Reshaping a minibinder against an iron-sulfur cluster biosynthesis protein

The surface this binder covers is made mostly of loops, with a few strand residues alongside, and it mixes polar and charged side chains with hydrophobic ones. It belongs to an iron-sulfur cluster biosynthesis family protein from Metabacillus.

The target sequence: MIQLTESAKKRLEEAPEGTVYTIPFDPGSCDIVNNVYEIKGIPDRELEEREKKLLAEGIEFIVDRNFDENFDGELVIDYSSNHLVLRNKNQIFNSRVRLSIEK

The starting minibinder, 91 residues long: NMAELFKSKEEIDEFLQFTLNEANRAVRILKKLYKEGKISPEEFKRALEIVLKAVELGIKLAEEAGGFPDMVDLFKLTRGWVKEEIRKVEQ

In silico complex, binder last:
Amino acid sequence: MIQLTESAKKRLEEAPEGTVYTIPFDPGSCDIVNNVYEIKGIPDRELEEREKKLLAEGIEFIVDRNFDENFDGELVIDYSSNHLVLRNKNQIFNSRVRLSIEK
Amino acid sequence: NMAELFKSKEEIDEFLQFTLNEANRAVRILKKLYKEGKISPEEFKRALEIVLKAVELGIKLAEEAGGFPDMVDLFKLTRGWVKEEIRKVEQ
Repeated sequence: MIQLTESAKKRLEEAPEGTVYTIPFDPGSCDIVNNVYEIKGIPDRELEEREKKLLAEGIEFIVDRNFDENFDGELVIDYSSNHLVLRNKNQIFNSRVRLSIEK
Repeated sequence: NMAELFKSKEEIDEFLQFTLNEANRAVRILKKLYKEGKISPEEFKRALEIVLKAVELGIKLAEEAGGFPDMVDLFKLTRGWVKEEIRKVEQ
């Protein structure tokens, strides 16, 4: 499940209509949650076999099929100082994630 | 003032970012090792206390430097989580 803070929602809504957000994930890491350095907004596309789509407050995300296991079933996305902060209720996964948006 | 050790606010920001992320990573790794029985309760607590000192240093630096309220908030959240883990082990 993805939750957005108000600031994150507002920032992600500034993208062109139809933008979906990818959350890349490195399956080779033993500390797998630390490897999200960028979230990319792209035009919508067909899902790849290992992908699924999640919806949070009207905003679409493309994630790996194992997303819930990798983030302990909960991800909170915040936005501060031109970066995204990925956390949950008891840890910070990455406090400085780049946000890029394709046109 | 510990901020004087740095050449710029960018260097302070980079240090705070690194420290915060590595502290959270250390707690994740320690909790996994403890859950798997690979470290004792005493080893776990001692390591968490070291992480706590690093987190408290981050709070002090961010506050003394000024202009890092979001980092202060994130460090204080992390401090609370680390203190809770220490308290649980002591039970």

Every structure and outcome here is computed, with nothing measured in a lab. Each mutant is made from the running best, initially the starting design, and replacements are always in the binder.

N24, on binder helix 1, rests against target I92 and hydrogen-bonds to its backbone, while binder L74, on helix 3, touches target V85 and I92. What would you expect from N24Y with L74I?

Prediction: Expect much weaker binding. No reliable bound arrangement emerges, and either replacement could be responsible.

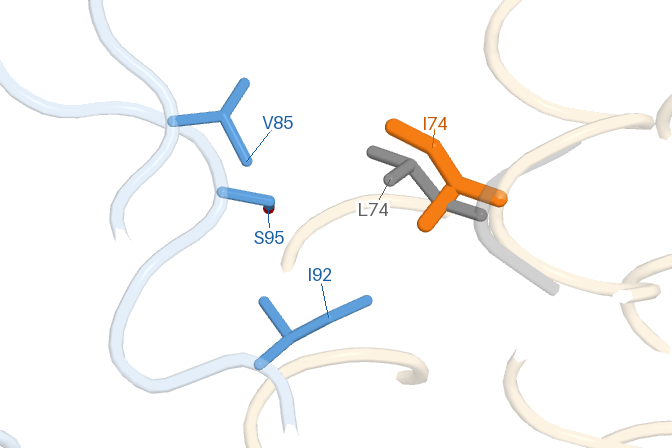
L74I, laid onto the earlier design's pose, with the old side chain gray, the new one orange, and target V85, I92 and S95 blue. Throughout, dashed lines are the polar contacts of just the one model drawn; the description keeps to bonds found in a majority of the models.

Is complex formation favored or disfavored by N24D alone, which changes the amide that bonds to target I92?

Prediction: Strongly disfavored. The binder's placement becomes uncertain. Aspartate is about the size of asparagine, so the likely trouble is its charge or its lack of a side-chain hydrogen-bond donor.

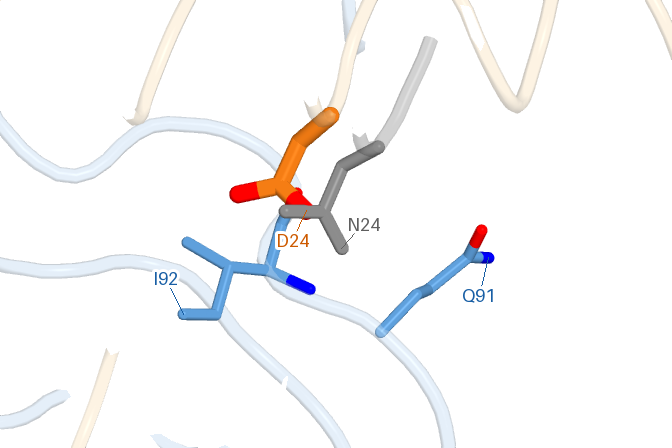
N24D beside target Q91 and I92.

On helix 3, binder D70 touches and hydrogen-bonds to target S80. If the binder carried D70E, would predicted binding get stronger?

Prediction: No, it would stay about the same, and D70 is kept. Glutamate touches target S80 without the hydrogen bond, and binder R28 loses contact with target V33, suggesting that neither interaction is essential.

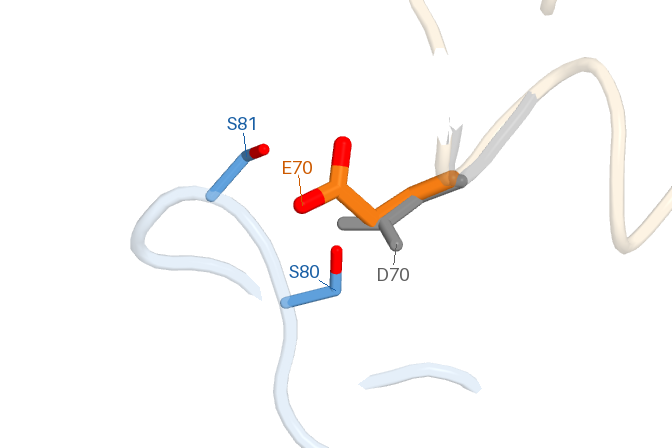
D70E beside target S80 and S81.

N24L puts a hydrocarbon where the amide meets target I92. Would this mutant be expected to bind better or worse than the running best?

Prediction: Far worse, with no dependable pose. Leucine cannot form a side-chain hydrogen bond, and hydrophobic contact apparently is no substitute.

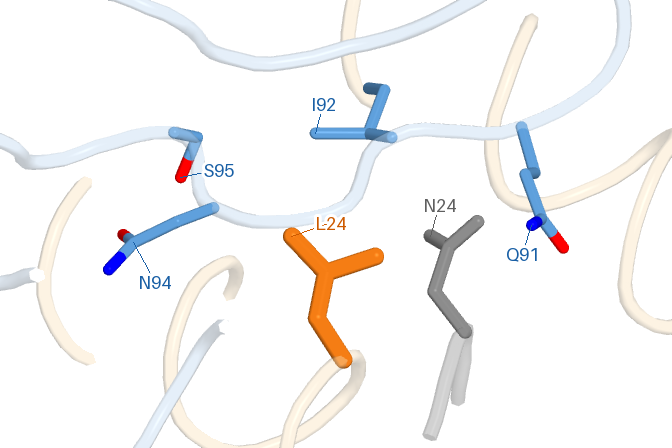
N24L with target Q91, I92, N94 and S95.

Binder Q17, on helix 1, hydrogen-bonds to target S95 and leans on target R96. Does Q17E, together with N24Y opposite target I92, compromise recognition?

Prediction: Yes, severely. The complex cannot be modelled confidently. Tyrosine may crowd the target loop, though its effect is not separated from the glutamate's.

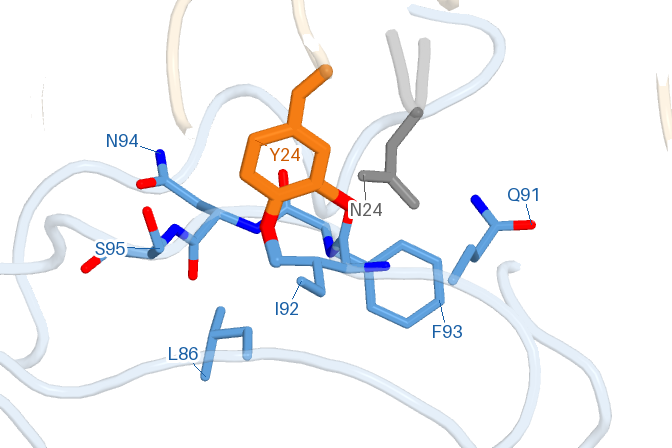
N24Y near target L86 and the loop from Q91 to S95.

Binder L20, on helix 1, lies against target I92. What would you expect from L20P?

Prediction: Expect weaker binding. No clear pose is found. Proline removes both leucine's reach and a backbone hydrogen-bond donor, so it may disturb the helix as well as the contact.

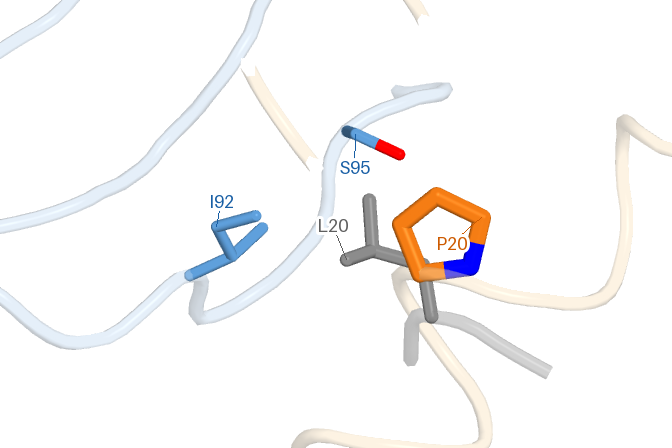
L20P near target I92 and S95.

Binder Q17 and N21, a helical turn apart, both hydrogen-bond to target S95, with N21 also reaching its backbone. Is complex formation favored or disfavored by Q17K with N21S?

Prediction: Heavily disfavored, with the binder's position unresolved. Serine may be too short to keep those bonds, and lysine may repel target R96.

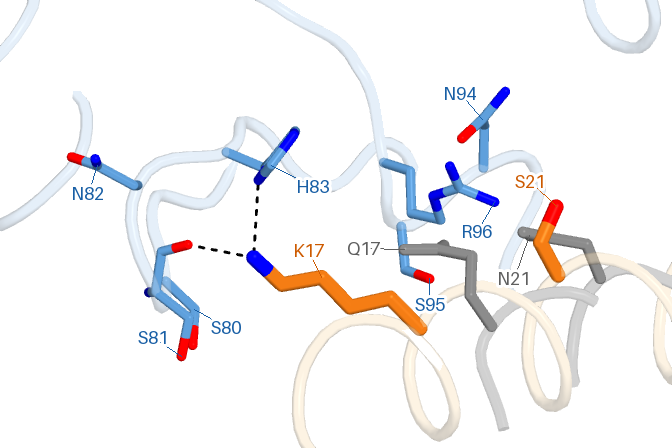
Q17K and N21S with target residues including N94, S95 and R96.

Binder R28, on helix 1, has several target partners: a salt bridge to D31, contact with V33, and hydrogen bonds to N34, Q91 and the I92 backbone. Would R28Y strengthen predicted binding?

Prediction: No, it would weaken instead. No convincing complex forms, probably because tyrosine lacks arginine's charge and multiple hydrogen-bond donors.

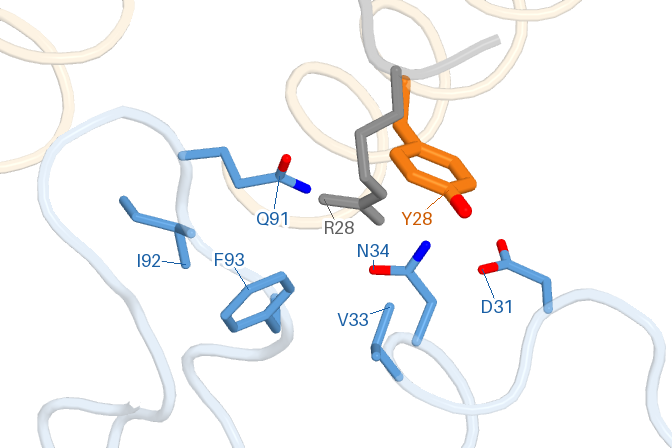
R28Y with target residues including D31, N34, Q91 and I92.

L74I, now on its own, changes the leucine against target V85 and I92. Should this mutant fare better or worse than the running best?

Prediction: Far worse, and without a trustworthy pose. Isoleucine is similarly hydrophobic but branches closer to the backbone, so this patch appears sensitive to shape.

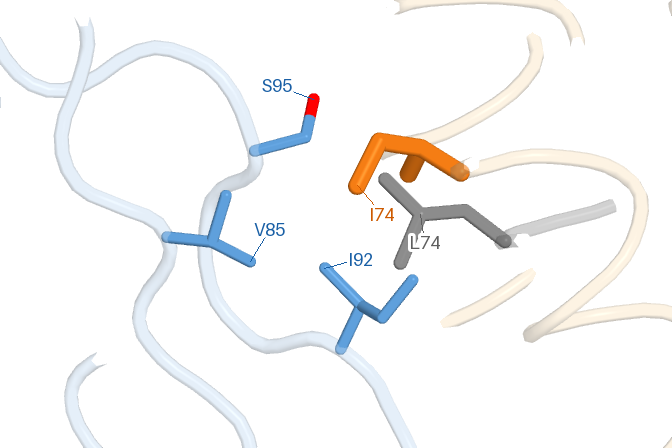
L74I beside target V85, I92 and S95.

Binder N24 and R28 both hydrogen-bond to the backbone of target I92. Does N24Q with R28L compromise recognition?

Prediction: Yes, badly. The binder has no settled placement. Leucine cannot reproduce arginine's polar network, a plausible cause, although the longer amide may contribute.

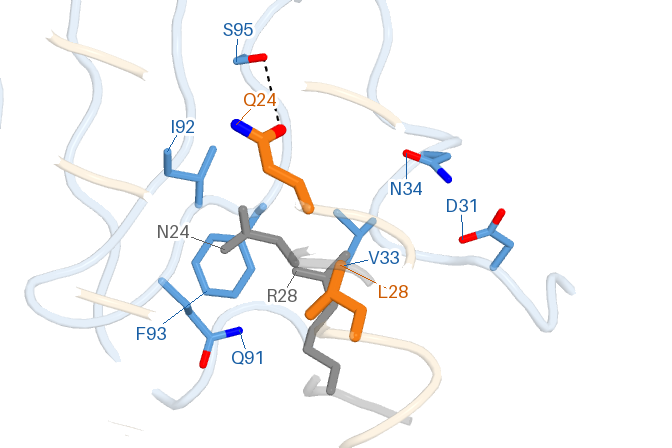
R28L and N24Q with target residues including D31, N34, Q91 and I92.

What would you expect from Q17H, replacing the glutamine that bonds to target S95 and touches target R96?

Prediction: Expect much stronger binding. Q17H is carried forward into the running best. Histidine keeps both interactions and also nestles against target S95. Its flat, less flexible ring may fit this loop more snugly while still supplying a hydrogen bond.

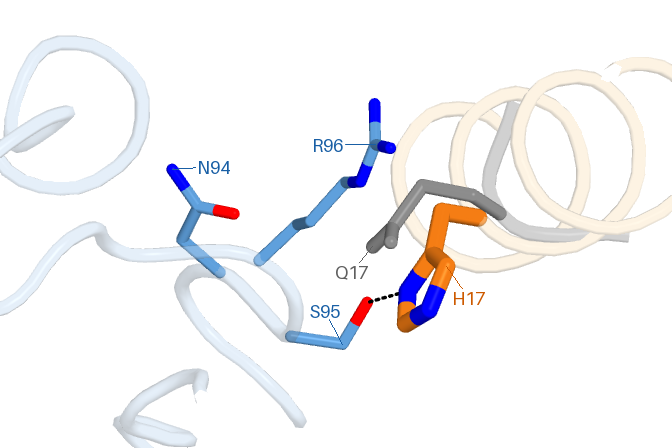
Q17H beside target N94, S95 and R96.

Binder H17 and N21 now share the hydrogen bonding to target S95. Is complex formation favored or disfavored by H17T with N21A?

Prediction: Disfavored. Threonine touches only target R96, alanine just grazes target N34, and binder R28 loses its bond to the target I92 backbone. Binder D70 gains a hydrogen bond to target S81 and a salt bridge to target R96, apparently too little to offset the lost bonds.

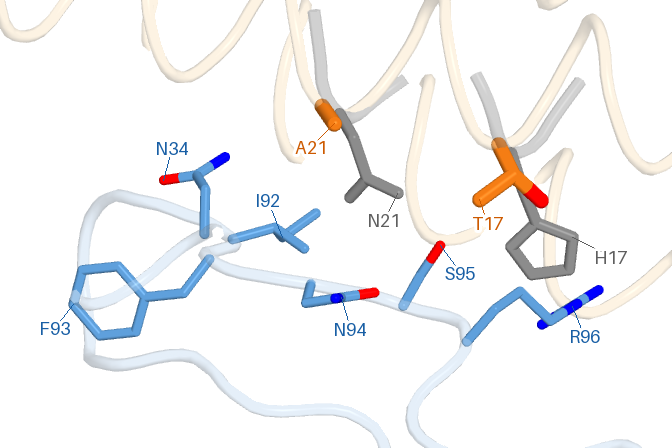
H17T and N21A with target residues including N34, S95 and R96.

Binder E14, on helix 1, only brushes target R96, while binder N24 holds target I92. With E14D and N24Q, would predicted binding get stronger?

Prediction: No, it would weaken. Aspartate forms a salt bridge with target R96, and glutamine keeps the backbone bond while touching target Q91 and I92. On helix 3, binder L77 gains contact with target I92, but binder W81 loses target K89 and I92. The longer amide may shift the fit, though the contacts alone don't settle the cause.

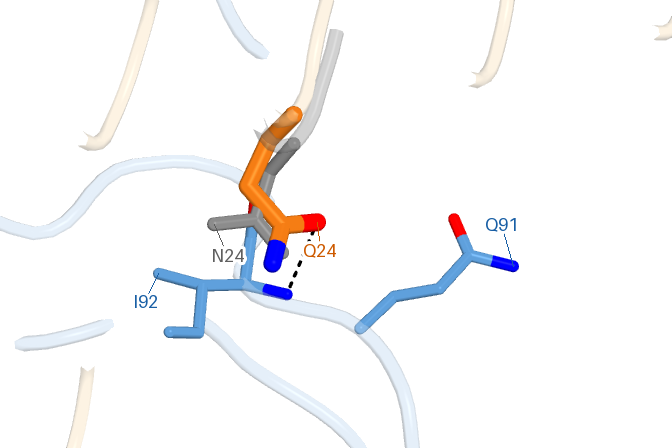
N24Q beside target Q91 and I92.

Binder N21 and N24 bond to the target backbone at S95 and I92, respectively. Would the N21I, N24F mutant fare better or worse than the running best?

Prediction: Far worse, with no credible bound structure. Neither hydrophobic side chain can make those bonds, which probably leaves the target backbone without partners.

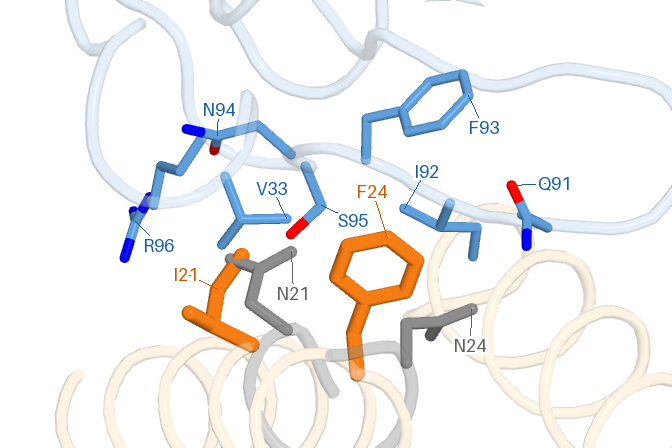
N21I and N24F near target V33 and the loop from Q91 to R96.

Binder L20 touches target I92, and binder D70 bonds to target S80. Does L20H with D70H compromise recognition?

Prediction: Yes, greatly, and the pose is uncertain. Since D70E loses its hydrogen bond at little cost, suspicion falls on the polar ring at position 20, but neither histidine is tested alone.

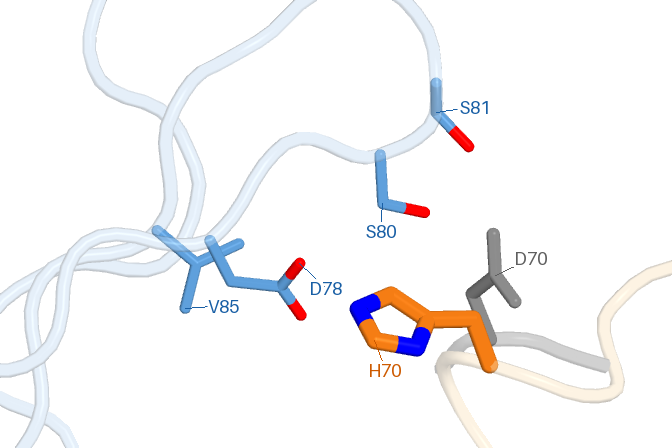
D70H near target D78, S80, S81 and V85.

Binder A3, in a loop, and K35, on helix 1, have no consistent contact with the target. What would you expect from A3V with K35R?

Prediction: Expect roughly unchanged binding. Neither new side chain engages the target steadily, which likely explains the result, and neither is kept.

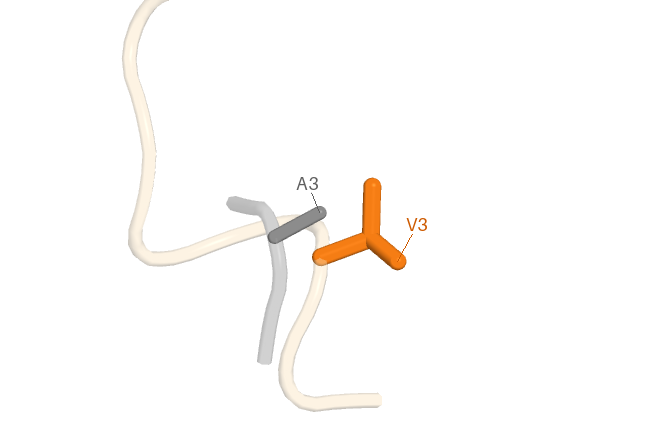
A3V, with no target residue close enough to draw.

Binder H17 sits against target S95 and R96. Binder W81 lies along target K89 through I92, bonding to the K89 backbone. Is complex formation favored or disfavored by H17D with W81I?

Prediction: Strongly disfavored. The binder cannot be placed reliably. Both replacements trade a ring for a smaller side chain, plausibly giving up close packing along the loop.

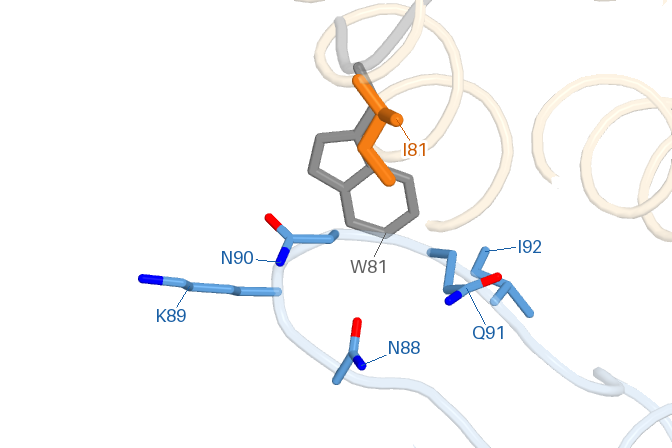
W81I beside the target loop from N88 to I92.

Binder E10, on helix 1, has no regular partner on the target. If the binder carried E10N, would predicted binding get stronger?

Prediction: No, it would stay about the same, so E10 remains. Asparagine finds no lasting contact either, and the charge here seems dispensable.

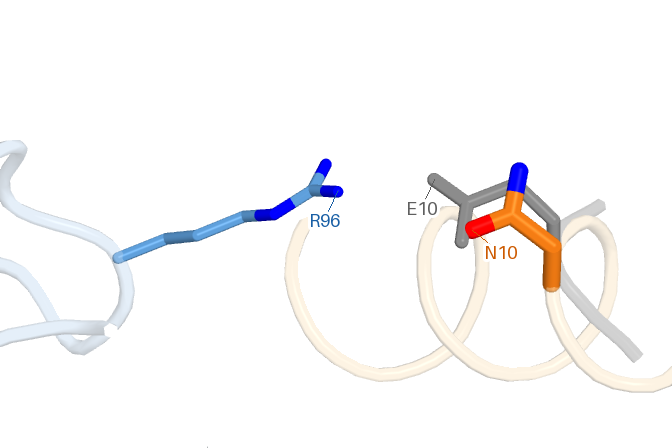
E10N with target R96.

Binder E14 skims target R96, and binder R25, also on helix 1, forms a salt bridge with target D31. Would the E14D, R25Q mutant fare better or worse than the running best?

Prediction: Better, and both replacements are kept. Aspartate again forms a salt bridge with target R96, while glutamine gives up target D31 and rests on target I32. Binder L77 gains target N90 as binder W81 loses target K89 and I92. Either new side chain could account for the improvement, since neither is tried alone.

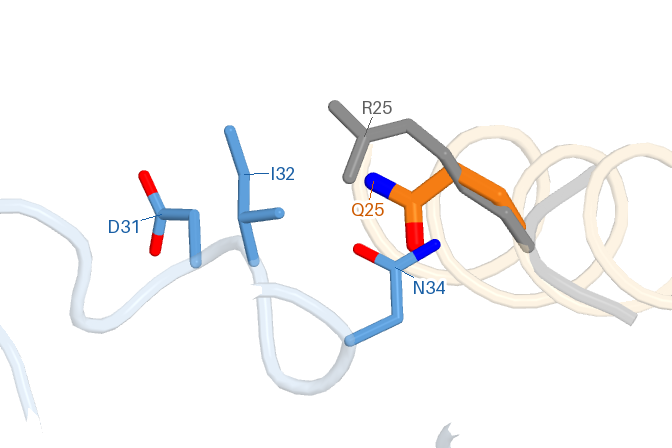
R25Q beside target D31, I32 and N34.

The best design overall carries E14D, Q17H and R25Q. It has a confidently modelled interface and is predicted to bind far better than the start.

Its sequence: NMAELFKSKEEIDDFLHFTLNEANQAVRILKKLYKEGKISPEEFKRALEIVLKAVELGIKLAEEAGGFPDMVDLFKLTRGWVKEEIRKVEQ

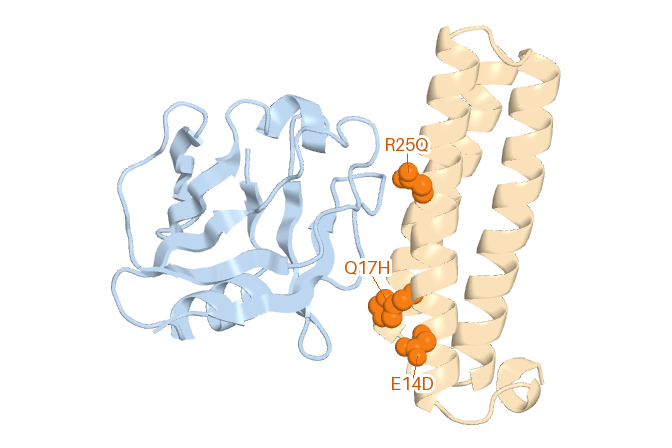
The whole final complex, with the target pale blue, the binder pale orange, and the side chains changed by E14D, Q17H and R25Q as orange spheres.

The predictions favor a binder whose helix 1 follows the target loop from Q91 to R96 with well-fitted hydrogen-bonding groups. That means histidine at 17 against target S95 and R96, asparagines at 21 and 24 for the target backbone, and arginine at 28 for target Q91 and I92. Around this core, binder D13 and D14 pair with target R96, binder K32 pairs with target D31, and binder Q25 touches target I32, although their individual contributions are untested.

They also favor leucines at binder positions 20 and 74 around target I92, with binder L77 and W81 covering target K89 to Q91. Binder positions 3, 10 and 35 tolerate the changes tried, and 70 accepts glutamate. Avoid proline at 20, isoleucine at 74, tyrosine at 28, and changes that give up the hydrogen bonds to target S95. At 24, keep the small, neutral amide, since every mutant that replaces it is predicted to bind less well.